# Recognition of a MarR family regulator by a helical minibinder

The surface covered by this 69-residue minibinder runs from the target's N-terminal helix across a largely nonpolar patch, edged by arginines and a short loop. The target is a DNA-binding MarR family transcriptional regulator from Actinomycetes.

Target sequence: MADAARLGELLMAASRLFSQRGTAAFGEHGLSPARVRLLTTVGSAPRLKMAEAASAMGVTARAVTPLVDALESEGLLTRHPDPADRRATRLDLTPAGTEALVTIEQLQSSVSAQIFSTLSTSEQAELERLLAKFVSSKA

Starting binder sequence: MVKILRRIFKKLEKLPQKEVSEYLESAVARGVSPEEYEKLMSEGLQMLDFFEFGSNFILSIVEAAEEEQ

A model of the two together, with the target as the first chain:
């Protein structure tokens, strides 16, 4: 229990470190956590319904709508009526939105490299193997 | 036992989502600026991530303990 509790504390601390470093890196490029989340969510599935995007983010469609409005006005995404359901709205990334998503992915990779730089290459490989084993056993 | 705990944690996860959504919807109704709304939403999403991570972690520990029995 003491060893498992300590490991849990370290994982929570690592998660917070990723969040803090990521938010800082994204902020330098004008990408708030909210924008990163919405762009990533829409980019994960083409023509995603607005309600589905909101659900994936853990909020209501009414709560996500002002952010969708902002990104659409900036040319990062577009909304379309759903031809099969006139009450539903679907979202797509524009080319500029896709470029923003590429930037997000590059920053995520850079932040990860910075965070793990205190570990040797062999330590990183061992940690990756152990975490992958843990994650797959819980699937 | 694990099924009961899993159900409880699913309900706990939904409570923060409801509270954050109500808070954000209240901000919309108050007419906060787009810039302020983005900050509030960013904070709300980060809070949801923290709560979800903690809940899933606790459940994983309980499941591992039961497997050792």
């Amino acid at each position: 229990m003491a060893d498992a509790a300590r490991l849990g504390e370290l994982l929570m601390a690592a998660s917070r470190l990723f969040s803090q470093r990521g938010t800082a890196a994204f902020g330098e490029h004008g990408l708030s956590p909210a924008r990163v989340r919405l762009l990533t969510t829409v980019g994960s599935a083409p023509r995603l319904k607005m309600a589905e995007a909101a659900s994936a983010m853990g909020v209501t469609a009414r709560a996500v709508t002002p952010l969708v409005d902002a990104l659409e006005s900036e040319g990062l995404l577009t909304r379309h009526p759903d031809p099969a359901d006139r009450r539903a709205t679907r979202l797509d990334l524009t080319p500029a939105g896709t470029e923003a998503l590429v930037t997000i992915e590059q920053l995520q990779s850079s932040v990860s490299a910075q965070i793990f730089s205190t570990l040797s290459t062999s330590e990183q490989a061992e940690l990756e193997r152990l975490l992958a084993k843990f994650v797959s056993s819980k699937a | 036992m694990v099924k009961i705990l899993r159900r409880i944690f699913k309900k706990l996860e939904k409570l923060p989502q409801k509270e954050v959504s109500e808070y954000l919807e209240s901000a919309v109704a108050r007419g906060v600026s787009p810039e302020e709304y983005e900050k509030l939403m960013s904070e709300g999403l980060q809070m949801l991530d923290f709560f979800e991570f903690g809940s899933n972690f606790i459940l994983s520990i309980v499941e591992a303990a039961e497997e050792e029995q």

All structures and binding outcomes here are computed predictions, not measurements. Each mutant is made from the incumbent, the best design so far, and its changes are carried forward only if it takes that place. Changes are always to the binder, and target residues are marked as such.

## The loop and its flanks

E25F replaces a helix 1 glutamate that hydrogen-bonds to target T60 and forms a salt bridge with target R62. Here the change lowers predicted binding. Phenylalanine still rests against the arginine but makes neither polar bond, which probably explains the loss.

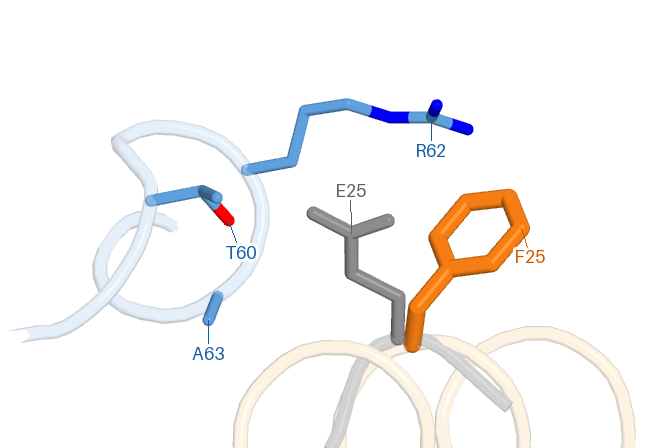
E25F beside target T60, R62 and A63, with the old side chain gray, the new one orange and target residues blue. These views use one predicted model apiece and draw its polar contacts as dashes; a bond that most other predictions lack is treated as absent in the text.

V20D alters a valine that grazes target V59. The complex is predicted to hold far less tightly than the incumbent's. No reliable arrangement emerges, so the cause is uncertain, though a partly buried carboxylate would be costly to strip of water.

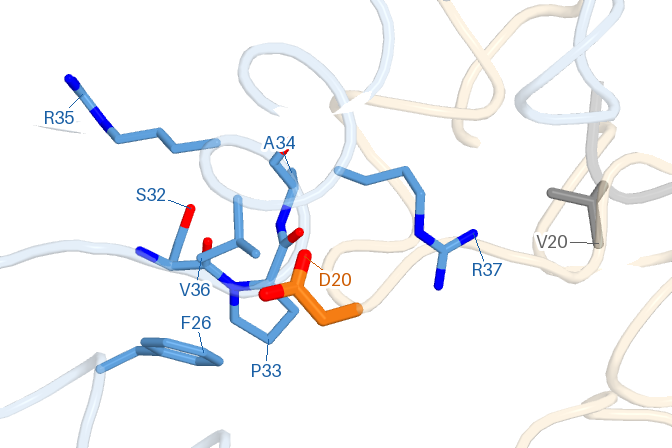
V20D laid onto the incumbent's pose, with target F26 and S32 through R37.

## The target's N-terminal helix and the periphery

F50Q, F53L and F57V replace phenylalanines on binder helix 2: the first lies against target M12, the second against target L11, M12 and S15, and the third against target G8. Predicted binding improves, and this mutant becomes the incumbent. Q50 brushes target M12, S15 and R16, L53 keeps target M12, and V57 keeps target G8. Smaller side chains may let the helices sit together more comfortably, although no single change can be credited.

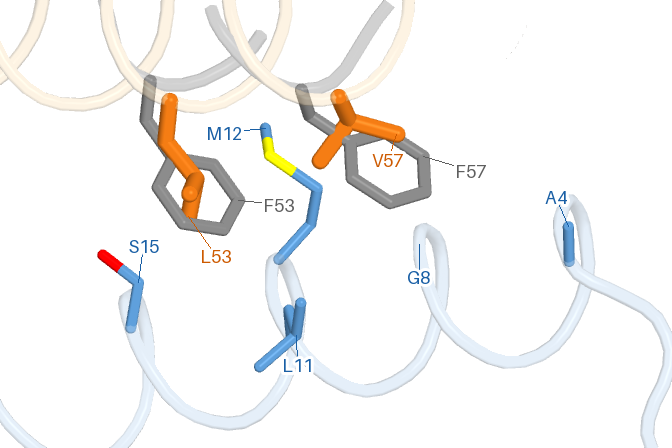
F53L and F57V opposite target G8, L11, M12 and S15.

V28A, L45F and Q46F come together. V28 touches target P66, L45 covers target A34, R37 and M57, and Q46 meets target P33 while hydrogen-bonding to target T23. The mutant is modelled as roughly equivalent to the incumbent, which stays. A28 only skims the proline, F45 adds target V59, and F46 shifts to target R16 and S19. New packing may offset the lost hydrogen bond.

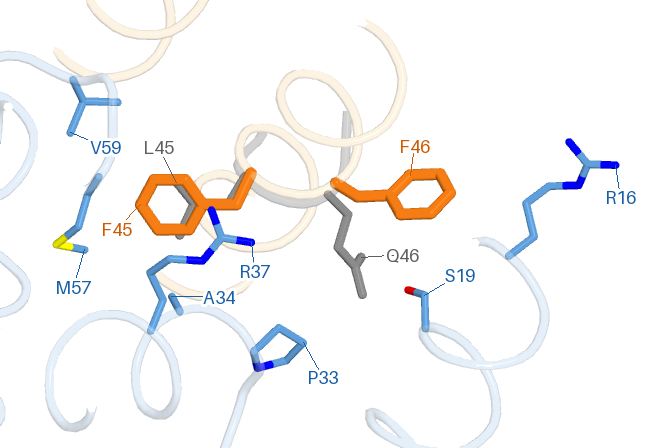
L45F and Q46F with target R16, S19, A34, R37, M57 and V59.

P16L changes a helix 1 proline that has no lasting contact with the target. Here the change raises predicted binding and is carried forward. Leucine finds no steady partner either, and binder Q46 leaves target P33, so contacts do not explain the gain. Leucine may simply suit the helical backbone better.

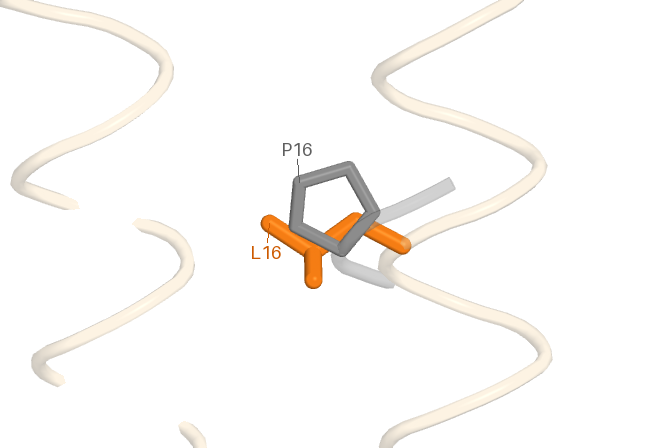
P16L, with no target residue near enough to be drawn.

## The central patch and its polar rim

Q17D, E25Y and Y37R span both binder helices. Q17 rests on target G58, E25 engages target T60, R62 and A63, and Y37 lies against target P66 while hydrogen-bonding to the target A63 backbone. The computed complex is far weaker than the incumbent's. The new residues still touch target G58, R62 and P66 respectively, but the hydrogen bonds to target T60 and A63 are gone, a likely part of the cost.

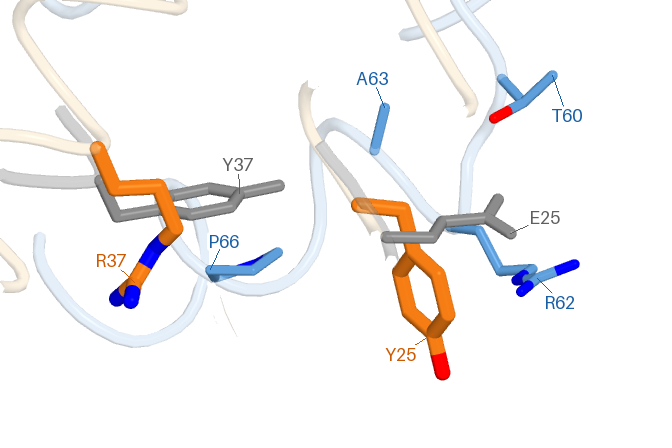
E25Y and Y37R beside target T60, R62, A63 and P66.

Y37L, M41L and S42M alter that same tyrosine, a methionine set against target A34, V64 and L67, and a serine that touches target P33 and hydrogen-bonds to the target A34 backbone. Predicted binding deteriorates sharply. L41 trades target V64 for V59. L37 and M42 keep their proline contacts but lose their backbone bonds, and binder Q50 loses a hydrogen bond to target S15. Nonpolar contact seems a poor substitute for these bonds.

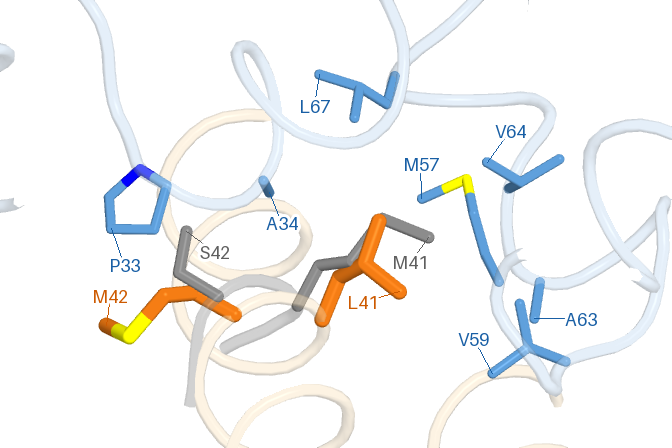
M41L and S42M among target P33, A34, V59, V64 and L67.

R6Y, M41W and S60W replace an arginine that grazes target K138, the central methionine, and a serine that touches target F134 and hydrogen-bonds to target K138. The mutant is modelled as a severely compromised binder. Y6 has no stable partner, and W60 moves to target L11. W41 reaches target A34, M57, V59, L67 and the A63 backbone, but binder L45 loses target A34 and M57, and binder E25 loses target A63. The indole may wedge its neighbours away, though the other changes could share the blame.

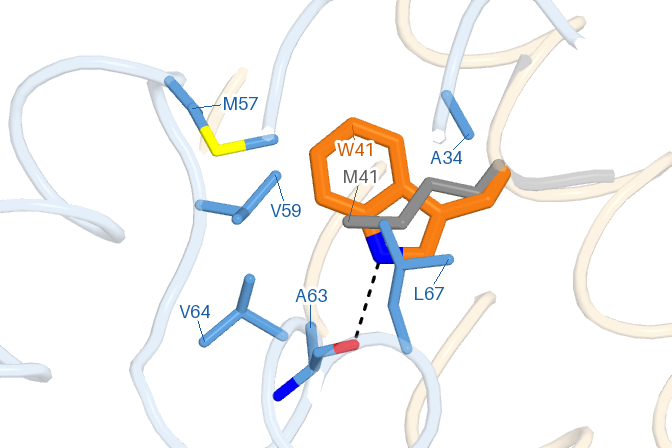
M41W with target A34, M57, V59, A63, V64 and L67.

S21N, Y37L and E38N alter a serine hydrogen-bonded to the target T60 backbone, the tyrosine at target A63 and P66, and a glutamate that bonds to target S32, pairs with target R35 and touches target L67. Here the changes greatly lower predicted binding. Binder N21 and Q17 gain hydrogen bonds to the target G58 backbone, and N38 keeps target S32. However, the tyrosine's hydrogen bond and the salt bridge vanish, and binder M41 slips from target V64 and L67 to A63. Gains at the loop apparently cannot repay losses at the centre.

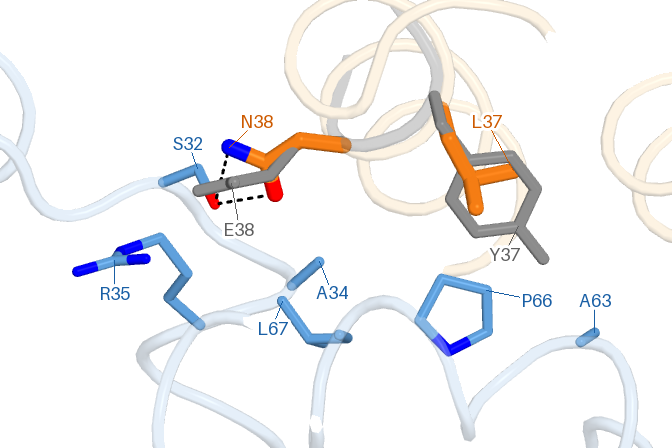
E38N and Y37L beside target S32, R35, A63, P66 and L67.

E38L, S42G and G54A change the same glutamate, the serine at target P33 and A34, and a glycine in faint contact with target M12. The complex is expected to hold less tightly than the incumbent's. L38 touches target R35 and L67 without polar bonds, G42 loses the backbone bond, and A54 remains marginal. Binder M41 and L45 also lose target V64 and A34 respectively, suggesting that the polar rim helps seat the nonpolar centre.

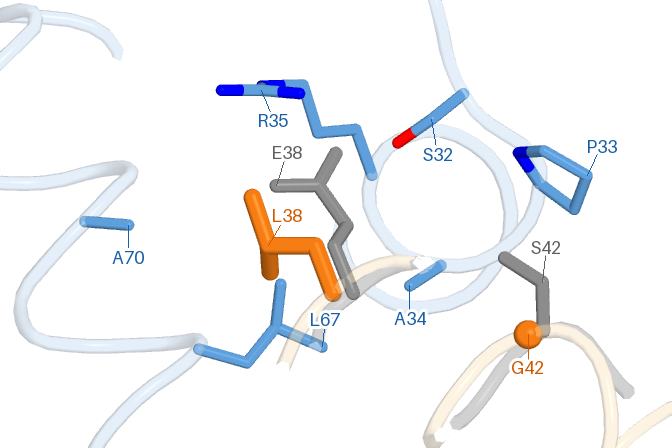
E38L and S42G with target S32, P33, A34, R35 and L67.

Q17N, V20E and S21Y change the residues facing target G58, V59 and T60 respectively. Predicted binding falls steeply, and no dependable pose is available for reading contacts. As with V20D, an acid at binder position 20 is suspect, but tyrosine might also crowd the loop.

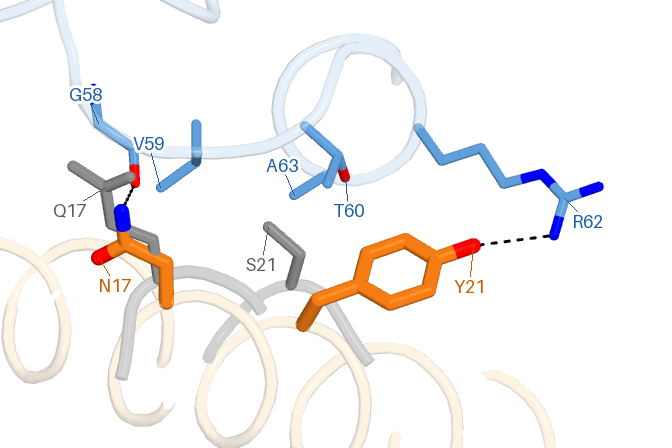
S21Y and Q17N beside target G58, V59 and T60.

E25K, L45F and L53W replace the glutamate at target T60, R62 and A63, the leucine over target A34, R37 and M57, and the leucine on target M12. The mutant is modelled as a far poorer binder. K25 puts positive charge beside target R62, F45 again adds target V59, and W53 shifts to target L11 and S15. Binder S21 loses packing against target T60, and binder Q50 its bond to target S15. Since L45F was tolerated earlier, charge repulsion and tryptophan's bulk are the likelier causes.

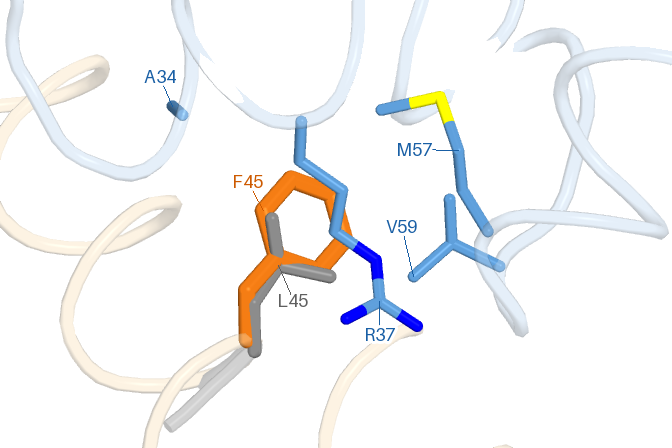
L45F against target A34, R37, M57 and V59.

V28A, E38D and M41L shorten the valine grazing target P66, the glutamate at target S32, R35 and L67, and the methionine on target A34, V64 and L67. Here the changes raise predicted binding, giving a new incumbent. A28 still skims the proline, D38 retains both hydrogen bond and salt bridge, and L41 keeps target A34 and L67. Binder Q50 loses its bond to target S15, which thus seems dispensable. The contacts do not explain the gain, though shorter side chains may give up less freedom on binding.

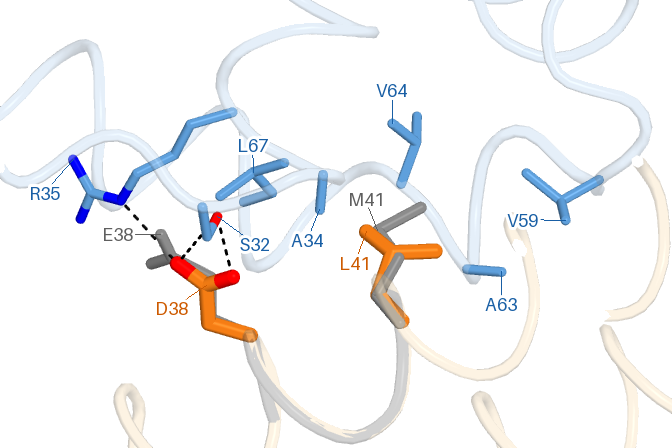
E38D and M41L with target S32, A34, R35, V64 and L67.

## Between the loop and the central patch

E22A, R30A and L48M change two residues without persistent target contacts and a leucine resting on target G58. The computed complex holds about as tightly as the incumbent's, which is retained. M48 keeps the glycine contact and neither alanine engages the target, so the interface probably changes little.

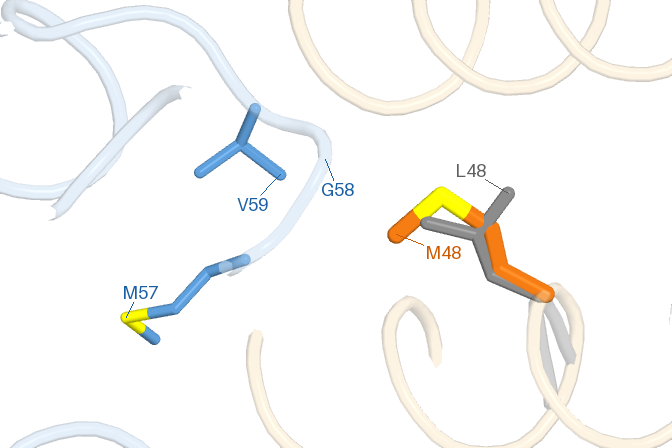
L48M beside target M57, G58 and V59.

L24F, S42W and V57A replace the leucine on target A63, the serine at target P33 and A34, and the valine on target G8. Predicted binding deteriorates severely, leaving no trustworthy model of the complex. Tryptophan plausibly cannot fit where serine approaches the target backbone, although its effect is not isolated.

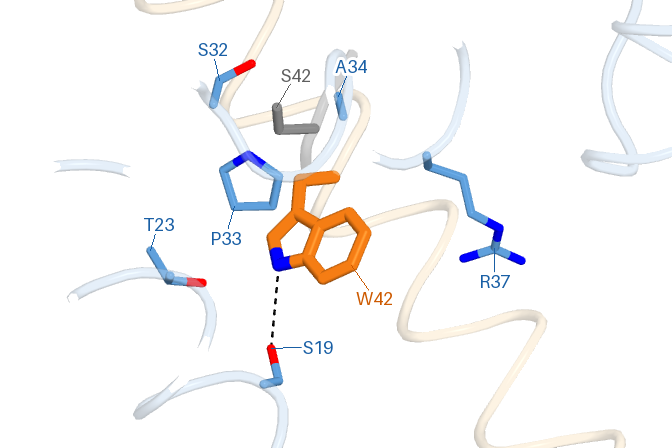
S42W with target S19, T23, S32, P33, A34 and R37.

L48M alone changes the leucine on target G58. The mutant is modelled as about equivalent to the incumbent and is not adopted. Methionine makes the same contact, suggesting that either nonpolar chain can cover this glycine.

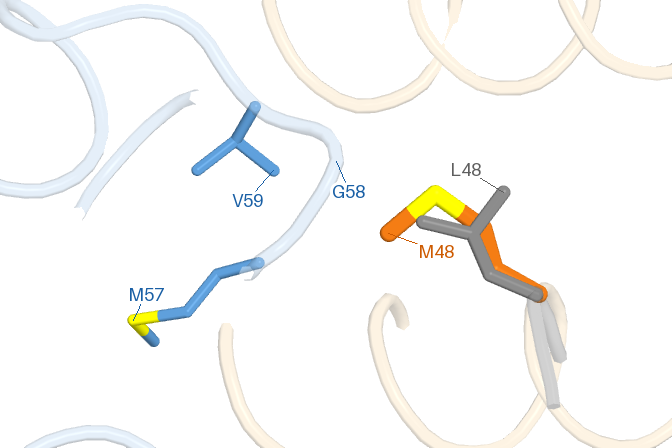
L48M with target M57, G58 and V59.

D38A, L41F and G54R replace the aspartate bonded to target S32 and R35, the leucine on target A34 and L67, and the glycine near target M12. Here predicted binding stays about level, and the incumbent remains. A38 gives up both polar bonds, while F41 extends to target M57, V59 and V64. R54 touches target M12 but approaches the like charge of target R16, and binder Q50 gains packing on target M12 and a bond to target S15. The added contacts may balance the poorer electrostatics.

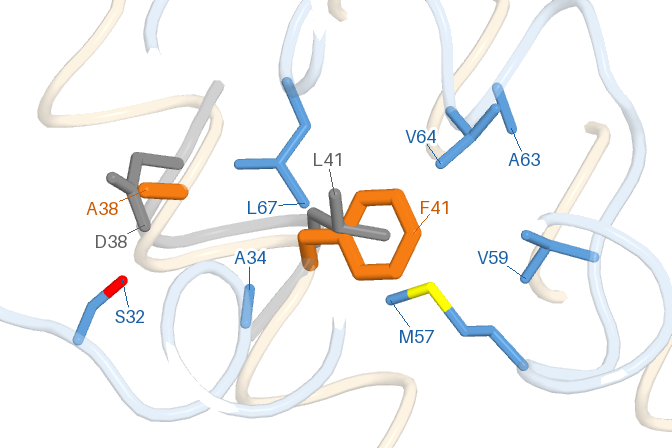
L41F and D38A among target S32, A34, M57, V59, V64 and L67.

## The interface as a whole

The best design carries P16L, V28A, E38D, M41L, F50Q, F53L and F57V. It is predicted to bind far better than the starting design, with a confidently modelled interface.

Final binder sequence: MVKILRRIFKKLEKLLQKEVSEYLESAAARGVSPEEYDKLLSEGLQMLDQFELGSNVILSIVEAAEEEQ

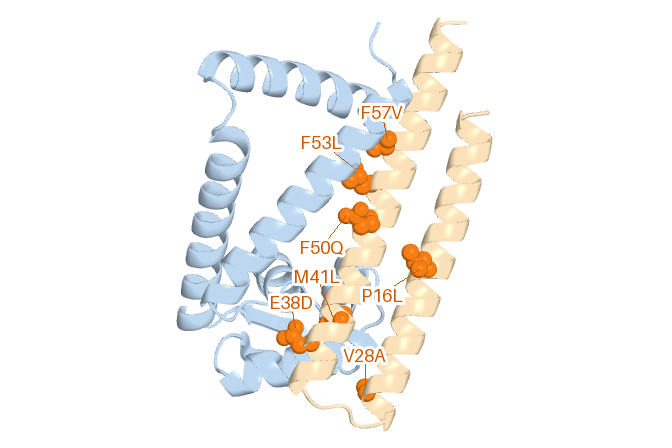
The final complex, with the target pale blue, the binder pale orange and side chains that differ from the start as orange spheres.

The predictions favor a nonpolar centre, with binder L41 and L45 covering target A34, M57 and L67. Phenylalanine is tolerated at either position in some combinations, and leucine or methionine serves at binder position 48. Around the centre they favor polar partners: binder S21, Y37 and S42 for the backbone of target T60, A63 and A34, and binder E25 for target T60 beside R62. Of these, only E25 is tested alone. A short acid at binder position 38 suits target S32 and R35, though contacts elsewhere may compensate for its absence. Binder D49 and E63 pair with target R37 and K138 but are never varied.

Along the target's N-terminal helix, the predictions prefer binder Q50, L53 and V57 as a set over phenylalanines, and off the interface they prefer leucine to proline at binder position 16. They argue against an acid at binder position 20 and against aromatic or positive side chains at 25. On the weaker evidence of combined changes, they also disfavor replacing binder S21, Y37 or S42, or placing tryptophan at 41 or 53.